# Binding a tyrosine-rich, acid-edged helical face on an Enterococcus DUF4298 protein

## The site and the starting interface

The target is a DUF4298 domain-containing protein from Enterococcus. The face considered here poses a mixed chemical problem. Its helices present three tyrosines (Tyr45, Tyr77 and Tyr80) beside Met42, Met51 and Leu54, which invite nonpolar and aromatic contact. Around them lie acidic residues, Asp43, Glu73, Asp74 and Glu85, with Glu73 and Asp74 in a loop. Arg84 adds a positive charge close to Tyr80. A binder must cover greasy rings and satisfy charges of both signs within a small area.

Target sequence: MEDYRHIVEQEKTLNAYEVKLKELSQLLDFFEENRPGFQALMDYYTSEQRMHDLEDDHSGRLPEGLHRGVLSEDLIYNCYSDYREQSIRMLEIATHFFKEV

The binder is an 87-residue minibinder that meets this face mainly through its helix 2, with helix 3 alongside. At the outset, binder Phe24 sits among Met42, Tyr45, Thr46, Tyr77 and Tyr80. Binder Asp17 and Asp69 pair with Arg84, Arg28 pairs with Asp74, and Arg35, Lys54 and Lys58 pair with Glu73.

Starting binder sequence: MEELYRALKSWPPTTPDGETVSRFNVYRIGRTLERLRAARAAGDAAEVARLAKKLREKARQWLRVARRDGIFGDEPEDVDELLRRPQ

The two are predicted to dock like this:
Amino acid sequence: MEDYRHIVEQEKTLNAYEVKLKELSQLLDFFEENRPGFQALMDYYTSEQRMHDLEDDHSGRLPEGLHRGVLSEDLIYNCYSDYREQSIRMLEIATHFFKEV
Amino acid sequence: MEELYRALKSWPPTTPDGETVSRFNVYRIGRTLERLRAARAAGDAAEVARLAKKLREKARQWLRVARRDGIFGDEPEDVDELLRRPQ
């Protein structure tokens, strides 16, 4: 039994990677499937429609319960910036994988 | 502040990714500048100071990203160097 701890440790690593790769696959499916929705959010960010919606918000015309994070100063930009940073990170991780494994 | 905005707007990126991130940063800095102009017209000195600080911070953050990622190829070290460049 004590001679087999190396198997236990390798099994833990295998199982951790199996779980994380399944989670990663599901996340990648989301980004792949929702590219048009993200582009629409980006188009909205600099649109004339958003300028009008900002005016309506400032004038108190928006329903009180309406979630309006898309009208904040920077939430749309922060989403774009984070996605851009994560995309760079994914490229770096992939590069390391092919160089070392 | 007008000079900063003009300088950032005239700074051409060399890649498609650089074009998008530059366009969005020019846009968001321009929005802050519009608010600064309105505050100045209203005589709200405190808001002018707040927005000027915010505008300069956004420019500094943008320059940091541009230098890290090599978006333009000859990135200035800071905002002051950017302002000294021909437009």

Every structure and every binding effect described here is a computational prediction, not a measurement. Each candidate is compared with the baseline, the best design so far.

## Helix 2 over the tyrosines

With p.Thr20Phe, the binder is predicted to bind the target far less tightly, and the baseline stays. Thr20, on helix 2, rests against target Tyr80. With Phe20 the model no longer settles on a reliable arrangement, so no new contacts can be read. A plausible inference is that the much larger ring does not fit where a small side chain met Tyr80.

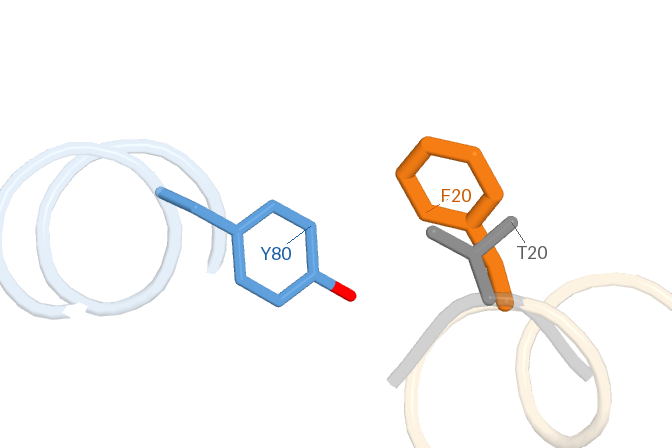
Close-up of p.Thr20Phe, with the old side chain in gray, the new one in orange and target Tyr80 in blue. Dashes in these pictures mark polar contacts in a single prediction; only those that persist from model to model count as bonds in the text.

By the model's reckoning, p.Phe24Ile + p.Ile71Val appears to boost binding, and the pair becomes the new baseline. Ile24 still packs against Met42, Tyr45, Tyr77 and Tyr80 but gives up Thr46, and neighboring Val21 loses its packing on Tyr80. Residue 71, in a loop, makes only slight contact with Arg84 before and after. The contacts shrink rather than grow, so they do not explain the gain, and neither change can be credited alone.

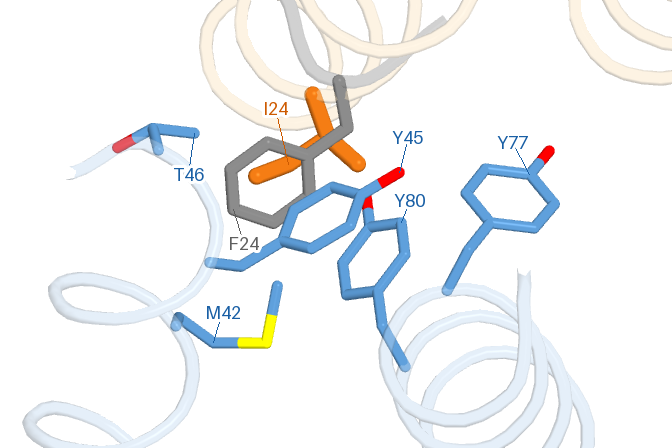
Close-up of p.Phe24Ile beside target Met42, Tyr45, Thr46, Tyr77 and Tyr80.

Under p.Arg23His, the interface is predicted to become neither stronger nor weaker, and the baseline is kept. Arg23, on helix 2, has no lasting target contact in this baseline; His23 only grazes Thr46. Exchanging one unengaged side chain for another that scarcely engages would be expected to matter little.

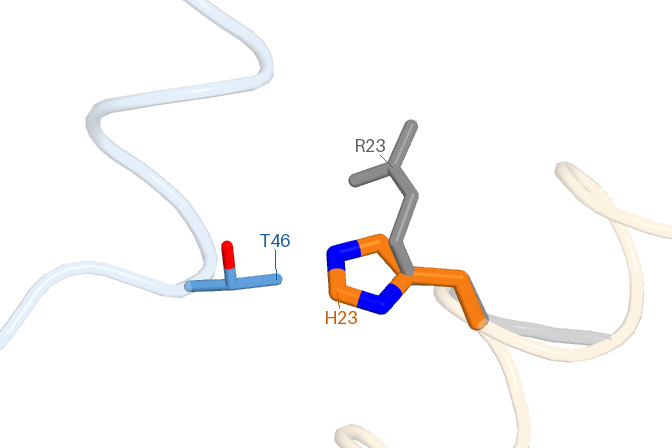
Close-up of p.Arg23His near target Thr46.

## The charged rim around Arg84 and Asp74

Candidate p.Asp17Asn + p.Arg23Glu. Predicted outcome: a large loss of affinity, leaving the baseline in place. Asp17, at the start of helix 2, forms a salt bridge with target Arg84, while Arg23 is unengaged. The altered complex is too uncertain to show what replaces these contacts. Asparagine has no charge to offer Arg84, which may contribute, but the two changes are not separated.

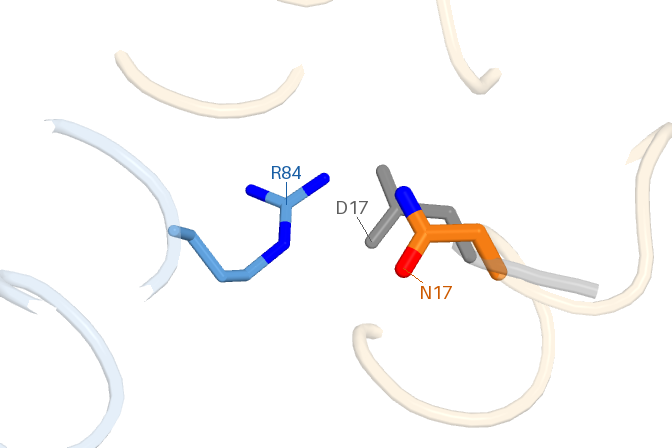
Close-up of p.Asp17Asn near target Arg84.

With p.Asp17Ser + p.Thr32Leu, the binder is predicted to bind the target less tightly, so the baseline stands. Ser17 makes only light contact with Tyr80 and Arg84, and the salt bridge is gone. Residue 32 grazes Glu73 either way. Elsewhere, Val21 gains packing on Tyr80 and Val65 on Arg84, but Tyr27 loses its hydrogen bond to the backbone of Tyr45 and Lys58 its salt bridge with Glu73. Losing the negative charge opposite Arg84 is a likely part of the cost, though Leu32 may share in it.

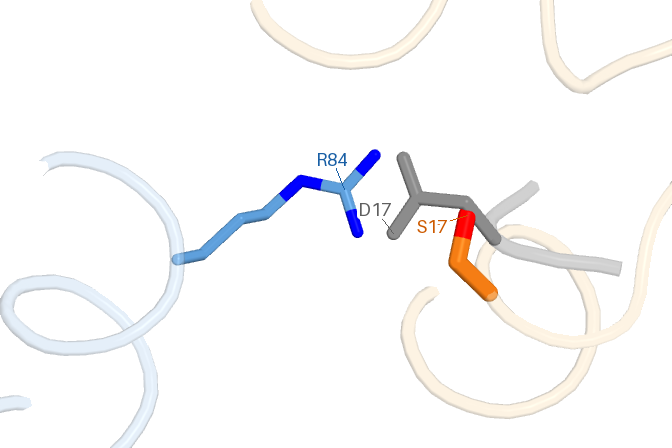
Close-up of p.Asp17Ser near target Arg84.

By the same modelling, p.Arg28Asn + p.Arg68Leu appears to compromise binding severely, and the baseline is unchanged. Arg28, on helix 2, joins a salt bridge with Asp74 to packing on Tyr77. Arg68, on helix 3, pairs with Glu85 but also lies near the like-charged Arg84. No dependable arrangement emerges for the variant. Both replacements remove a positive charge that faces an acid, a reasonable but unproven cause.

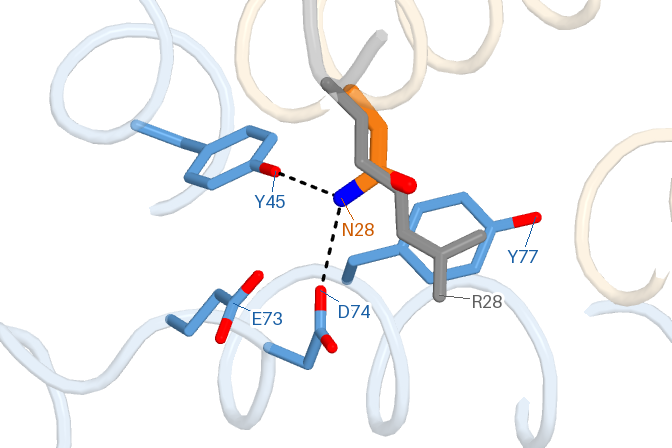
Close-up of p.Arg28Asn near target Tyr45, Glu73, Asp74 and Tyr77.

Under p.Arg31Phe + p.Asp69Trp, the interface is predicted to become much weaker, and the baseline holds. Phe31, on helix 2, keeps the packing on Met51 and adds Leu54. Trp69, on helix 3, packs on Ile88 and Leu91 but gives up the salt bridge with Arg84, and Arg68 moves out of Arg84's vicinity. The added nonpolar contact evidently does not compensate in the prediction; the lost charge pair is one possible reason.

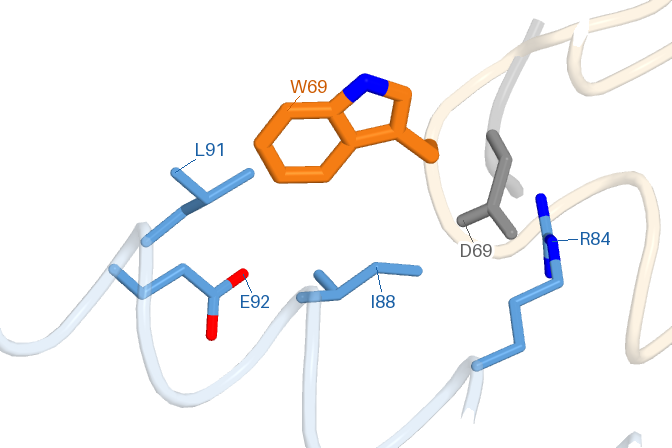
Close-up of p.Asp69Trp near target Arg84, Ile88, Leu91 and Glu92.

Candidate p.Val21Glu + p.Asp69Ser. Predicted outcome: a large loss of affinity, with no change of baseline. Val21, on helix 2, packs on Arg84 while its backbone hydrogen-bonds to Tyr80; Asp69 pairs with Arg84. The new contacts cannot be read with any confidence. One change introduces a negative charge near Arg84 as the other removes one, so simple charge counting does not account for the result.

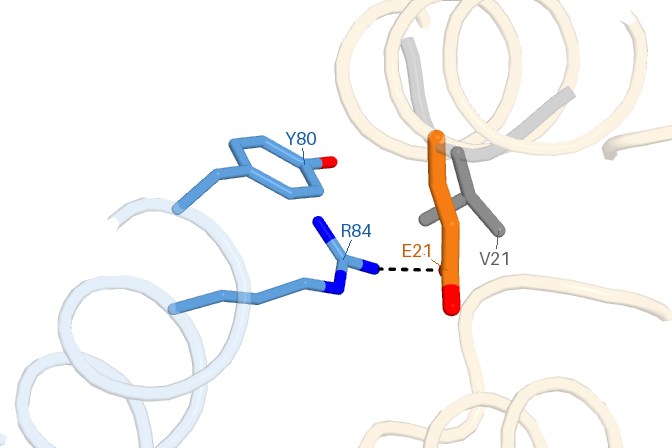
Close-up of p.Val21Glu near target Tyr80 and Arg84.

With p.Arg28Lys, the binder is predicted to bind the target less tightly, and the baseline remains. Lys28 keeps the salt bridge with Asp74 and the packing on Tyr77, and adds a hydrogen bond to the backbone of Glu73. Lys58, however, loses its salt bridge with Glu73. That loss may explain part of the penalty; the contacts of residue 28 itself do not.

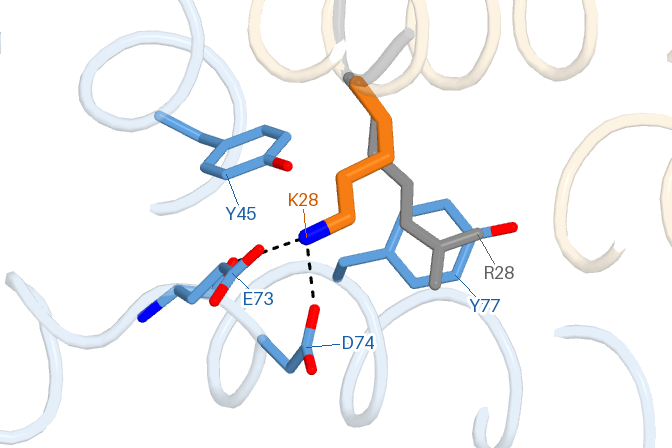
Close-up of p.Arg28Lys near target Tyr45, Glu73, Asp74 and Tyr77.

## From the outer loop back to the helical core

On the computed ranking, p.Arg85Glu appears to boost binding, and it is carried into the new baseline. Residue 85 lies in a loop near the binder's end and has no steady target contact as either arginine or glutamate. The change reverses a charge, but nothing in the contacts explains why that helps.

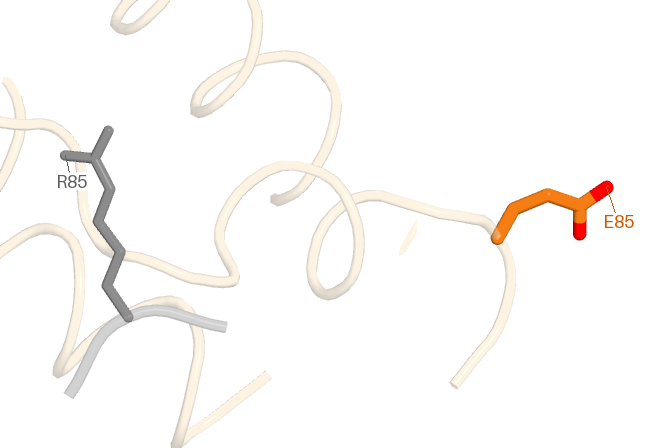
Close-up of p.Arg85Glu with the old binder laid onto the new pose; no target residue is close enough to be drawn.

Under p.Val21Gln + p.Ile24Pro, the interface is predicted to become much weaker, so the baseline is retained. Val21 packs on Arg84, and Ile24 sits among Met42, Tyr45, Tyr77 and Tyr80. The variant's placement is unreliable. Proline generally disrupts the middle of a helix, which makes residue 24 the likelier source of trouble, although the pair does not isolate it.

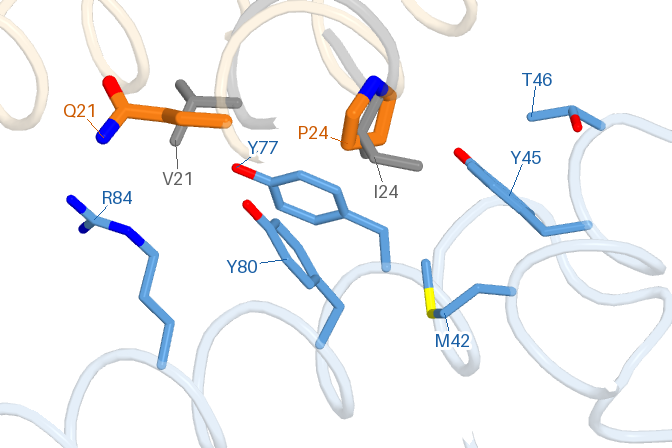
Close-up of p.Val21Gln + p.Ile24Pro laid onto the earlier design's pose, near target Met42, Tyr45, Thr46, Tyr77, Tyr80 and Arg84.

Candidate p.Tyr27Ala + p.Arg35Glu. Predicted outcome: no real change in affinity, and the baseline stays. Tyr27, on helix 2, packs on Tyr45 and Thr46 and hydrogen-bonds to the backbone of Tyr45; Ala27 retains only the packing on Thr46. Glu35 loses Arg35's salt bridge with Glu73. Arg31 also leaves Met51, while Arg23 begins to pack on Thr46. So many losses would suggest a weaker complex, and the contacts do not explain the flat result.

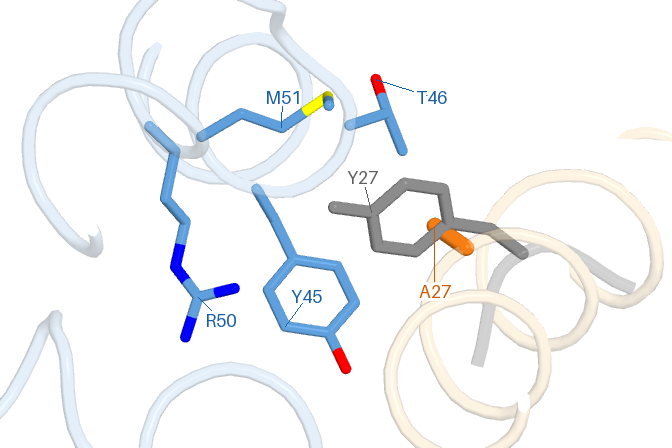
Close-up of p.Tyr27Ala near target Tyr45, Thr46, Arg50 and Met51.

With p.Val21Gln + p.Lys54Tyr, the binder is predicted to bind the target far less tightly, and the baseline is kept. Gln21 has only slight contact with Tyr80 and Arg84. On helix 3, Tyr54 exchanges the salt bridge with Glu73 for a hydrogen bond to Asp74, and Lys58 loses its own salt bridge with Glu73. Leaving that acid without either lysine partner is a plausible cause.

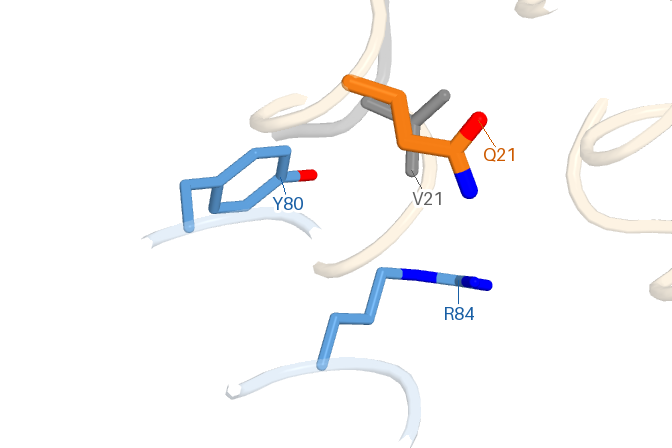
Close-up of p.Val21Gln near target Tyr80 and Arg84.

The prediction for p.Val21Gln + p.Val71Asn is that binding is essentially neutral to the change, so the baseline stands. Gln21 again touches Tyr80 and Arg84 lightly, and residue 71 still only brushes Arg84. Arg23 gains a hydrogen bond to Thr46, which may help offset the lost packing of Val21.

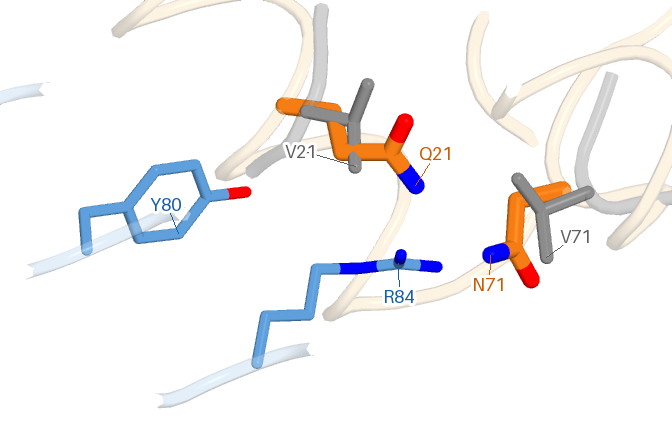
Close-up of p.Val21Gln + p.Val71Asn near target Tyr80 and Arg84.

## Polar partners and the central side chain

Under p.Arg28Ser + p.Asp69Asn, the interface is predicted to become much weaker, and the baseline holds. Ser28 hydrogen-bonds to Tyr45 and packs on Tyr45 and Tyr77, but cannot pair with Asp74. Asn69 keeps a hydrogen bond to Arg84 without the salt bridge. Asn25 gains a hydrogen bond to Tyr77 and Arg35 packs on Glu73, yet Lys58 loses its salt bridge there and binder Glu47 comes near that like-charged residue. The likely theme is charged pairs replaced by neutral contacts.

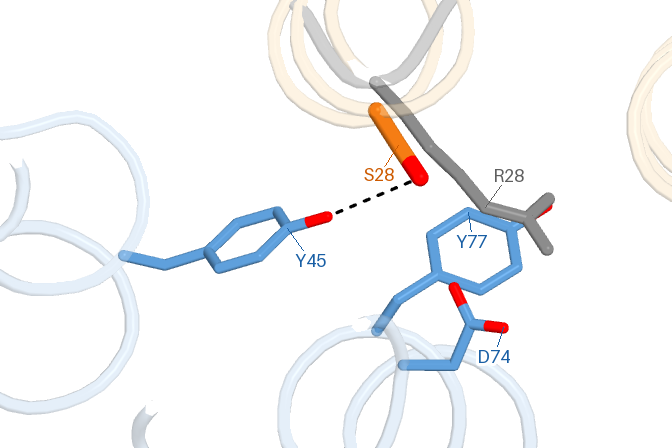
Close-up of p.Arg28Ser near target Tyr45, Asp74 and Tyr77.

Candidate p.Ile24Met + p.Trp62Phe. Predicted outcome: a gain of affinity, making this pair the new baseline. Met24 keeps the contacts with Met42, Tyr45, Tyr77 and Tyr80. Residue 62, on helix 3, has no steady target contact before or after. Arg23 gains a hydrogen bond to Thr46, and Asn25 gains both a hydrogen bond and packing on Tyr77. These additions may account for the improvement, but which change brings them is unresolved.

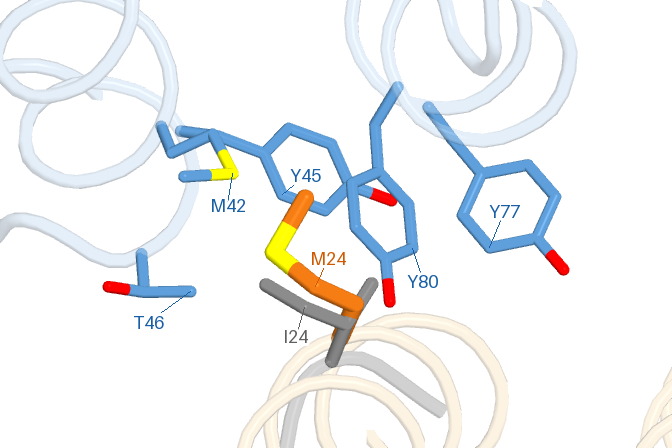
Close-up of p.Ile24Met near target Met42, Tyr45, Thr46, Tyr77 and Tyr80.

With p.Asn25Thr + p.Arg28Lys, the binder is predicted to bind the target far less tightly, and the baseline stays. Thr25 keeps the hydrogen bond to Tyr77 but loses the packing, while Lys28 keeps both its salt bridge with Asp74 and its packing on Tyr77. Since p.Arg28Lys alone gives a smaller loss in an earlier baseline, Thr25 probably adds to the cost, perhaps through its poorer cover of the ring.

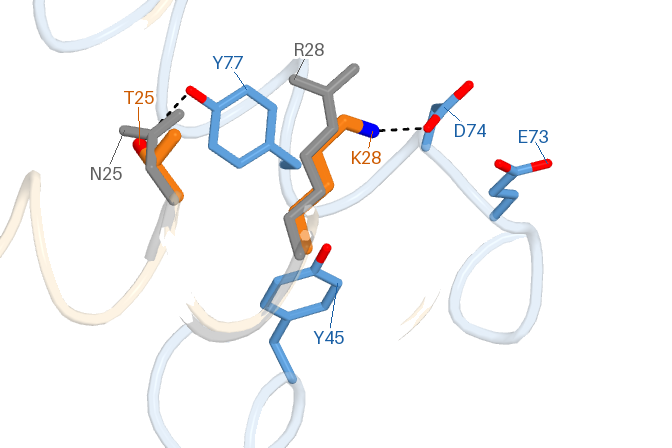
Close-up of p.Asn25Thr + p.Arg28Lys near target Tyr45, Glu73, Asp74 and Tyr77.

## The best design

The best design is the baseline from p.Ile24Met + p.Trp62Phe. Relative to the start it carries p.Phe24Met + p.Trp62Phe + p.Ile71Val + p.Arg85Glu, and its predicted binding is far stronger. Its modelled interface is confident, and Arg23 now pairs with Asp43 and hydrogen-bonds to Thr46 and the backbone of Met42.

Final binder sequence: MEELYRALKSWPPTTPDGETVSRMNVYRIGRTLERLRAARAAGDAAEVARLAKKLREKARQFLRVARRDGVFGDEPEDVDELLREPQ

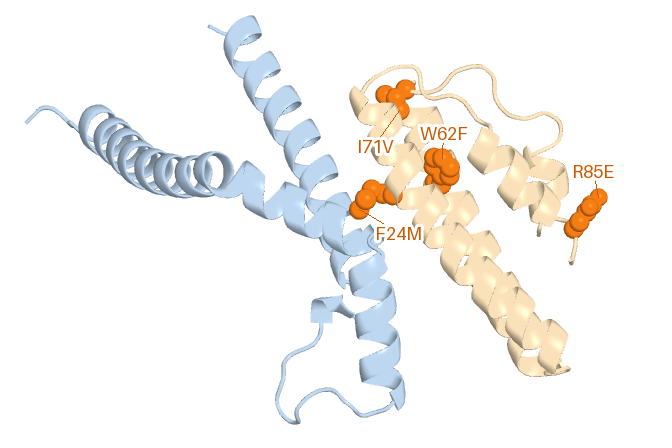
The whole final complex, with the target in pale blue, the binder in pale orange and the side chains that differ from the start as orange spheres.

## What this target wants from a binder

The predictions favor a flexible nonpolar side chain at binder position 24, among Met42 and the three tyrosines. Isoleucine and then methionine appear in improving pairs, whereas proline appears in a pair with a large loss. At position 20, they favor keeping threonine small against Tyr80 over adding a phenylalanine.

Around the rim, they favor acids at 17 and 69 facing Arg84: every replacement tried there accompanies a loss, though always alongside another change. They favor arginine at 28, facing Asp74 and Tyr77; even lysine alone costs affinity. Asparagine at 25 also looks worth keeping beside Tyr77, and lysine at 54 beside Glu73, with less certainty because both were changed only in pairs.

Other positions look more forgiving. Glutamine at 21 is neutral in one pair, histidine at 23 is neutral alone, and the joint loss of Tyr27 and Arg35 leaves the prediction flat. Glutamate at 85 helps without touching the target, a reminder that visible contacts do not tell the whole story. Overall, the predictions advise against trading the charged pairs at the rim for extra nonpolar or neutral polar contact.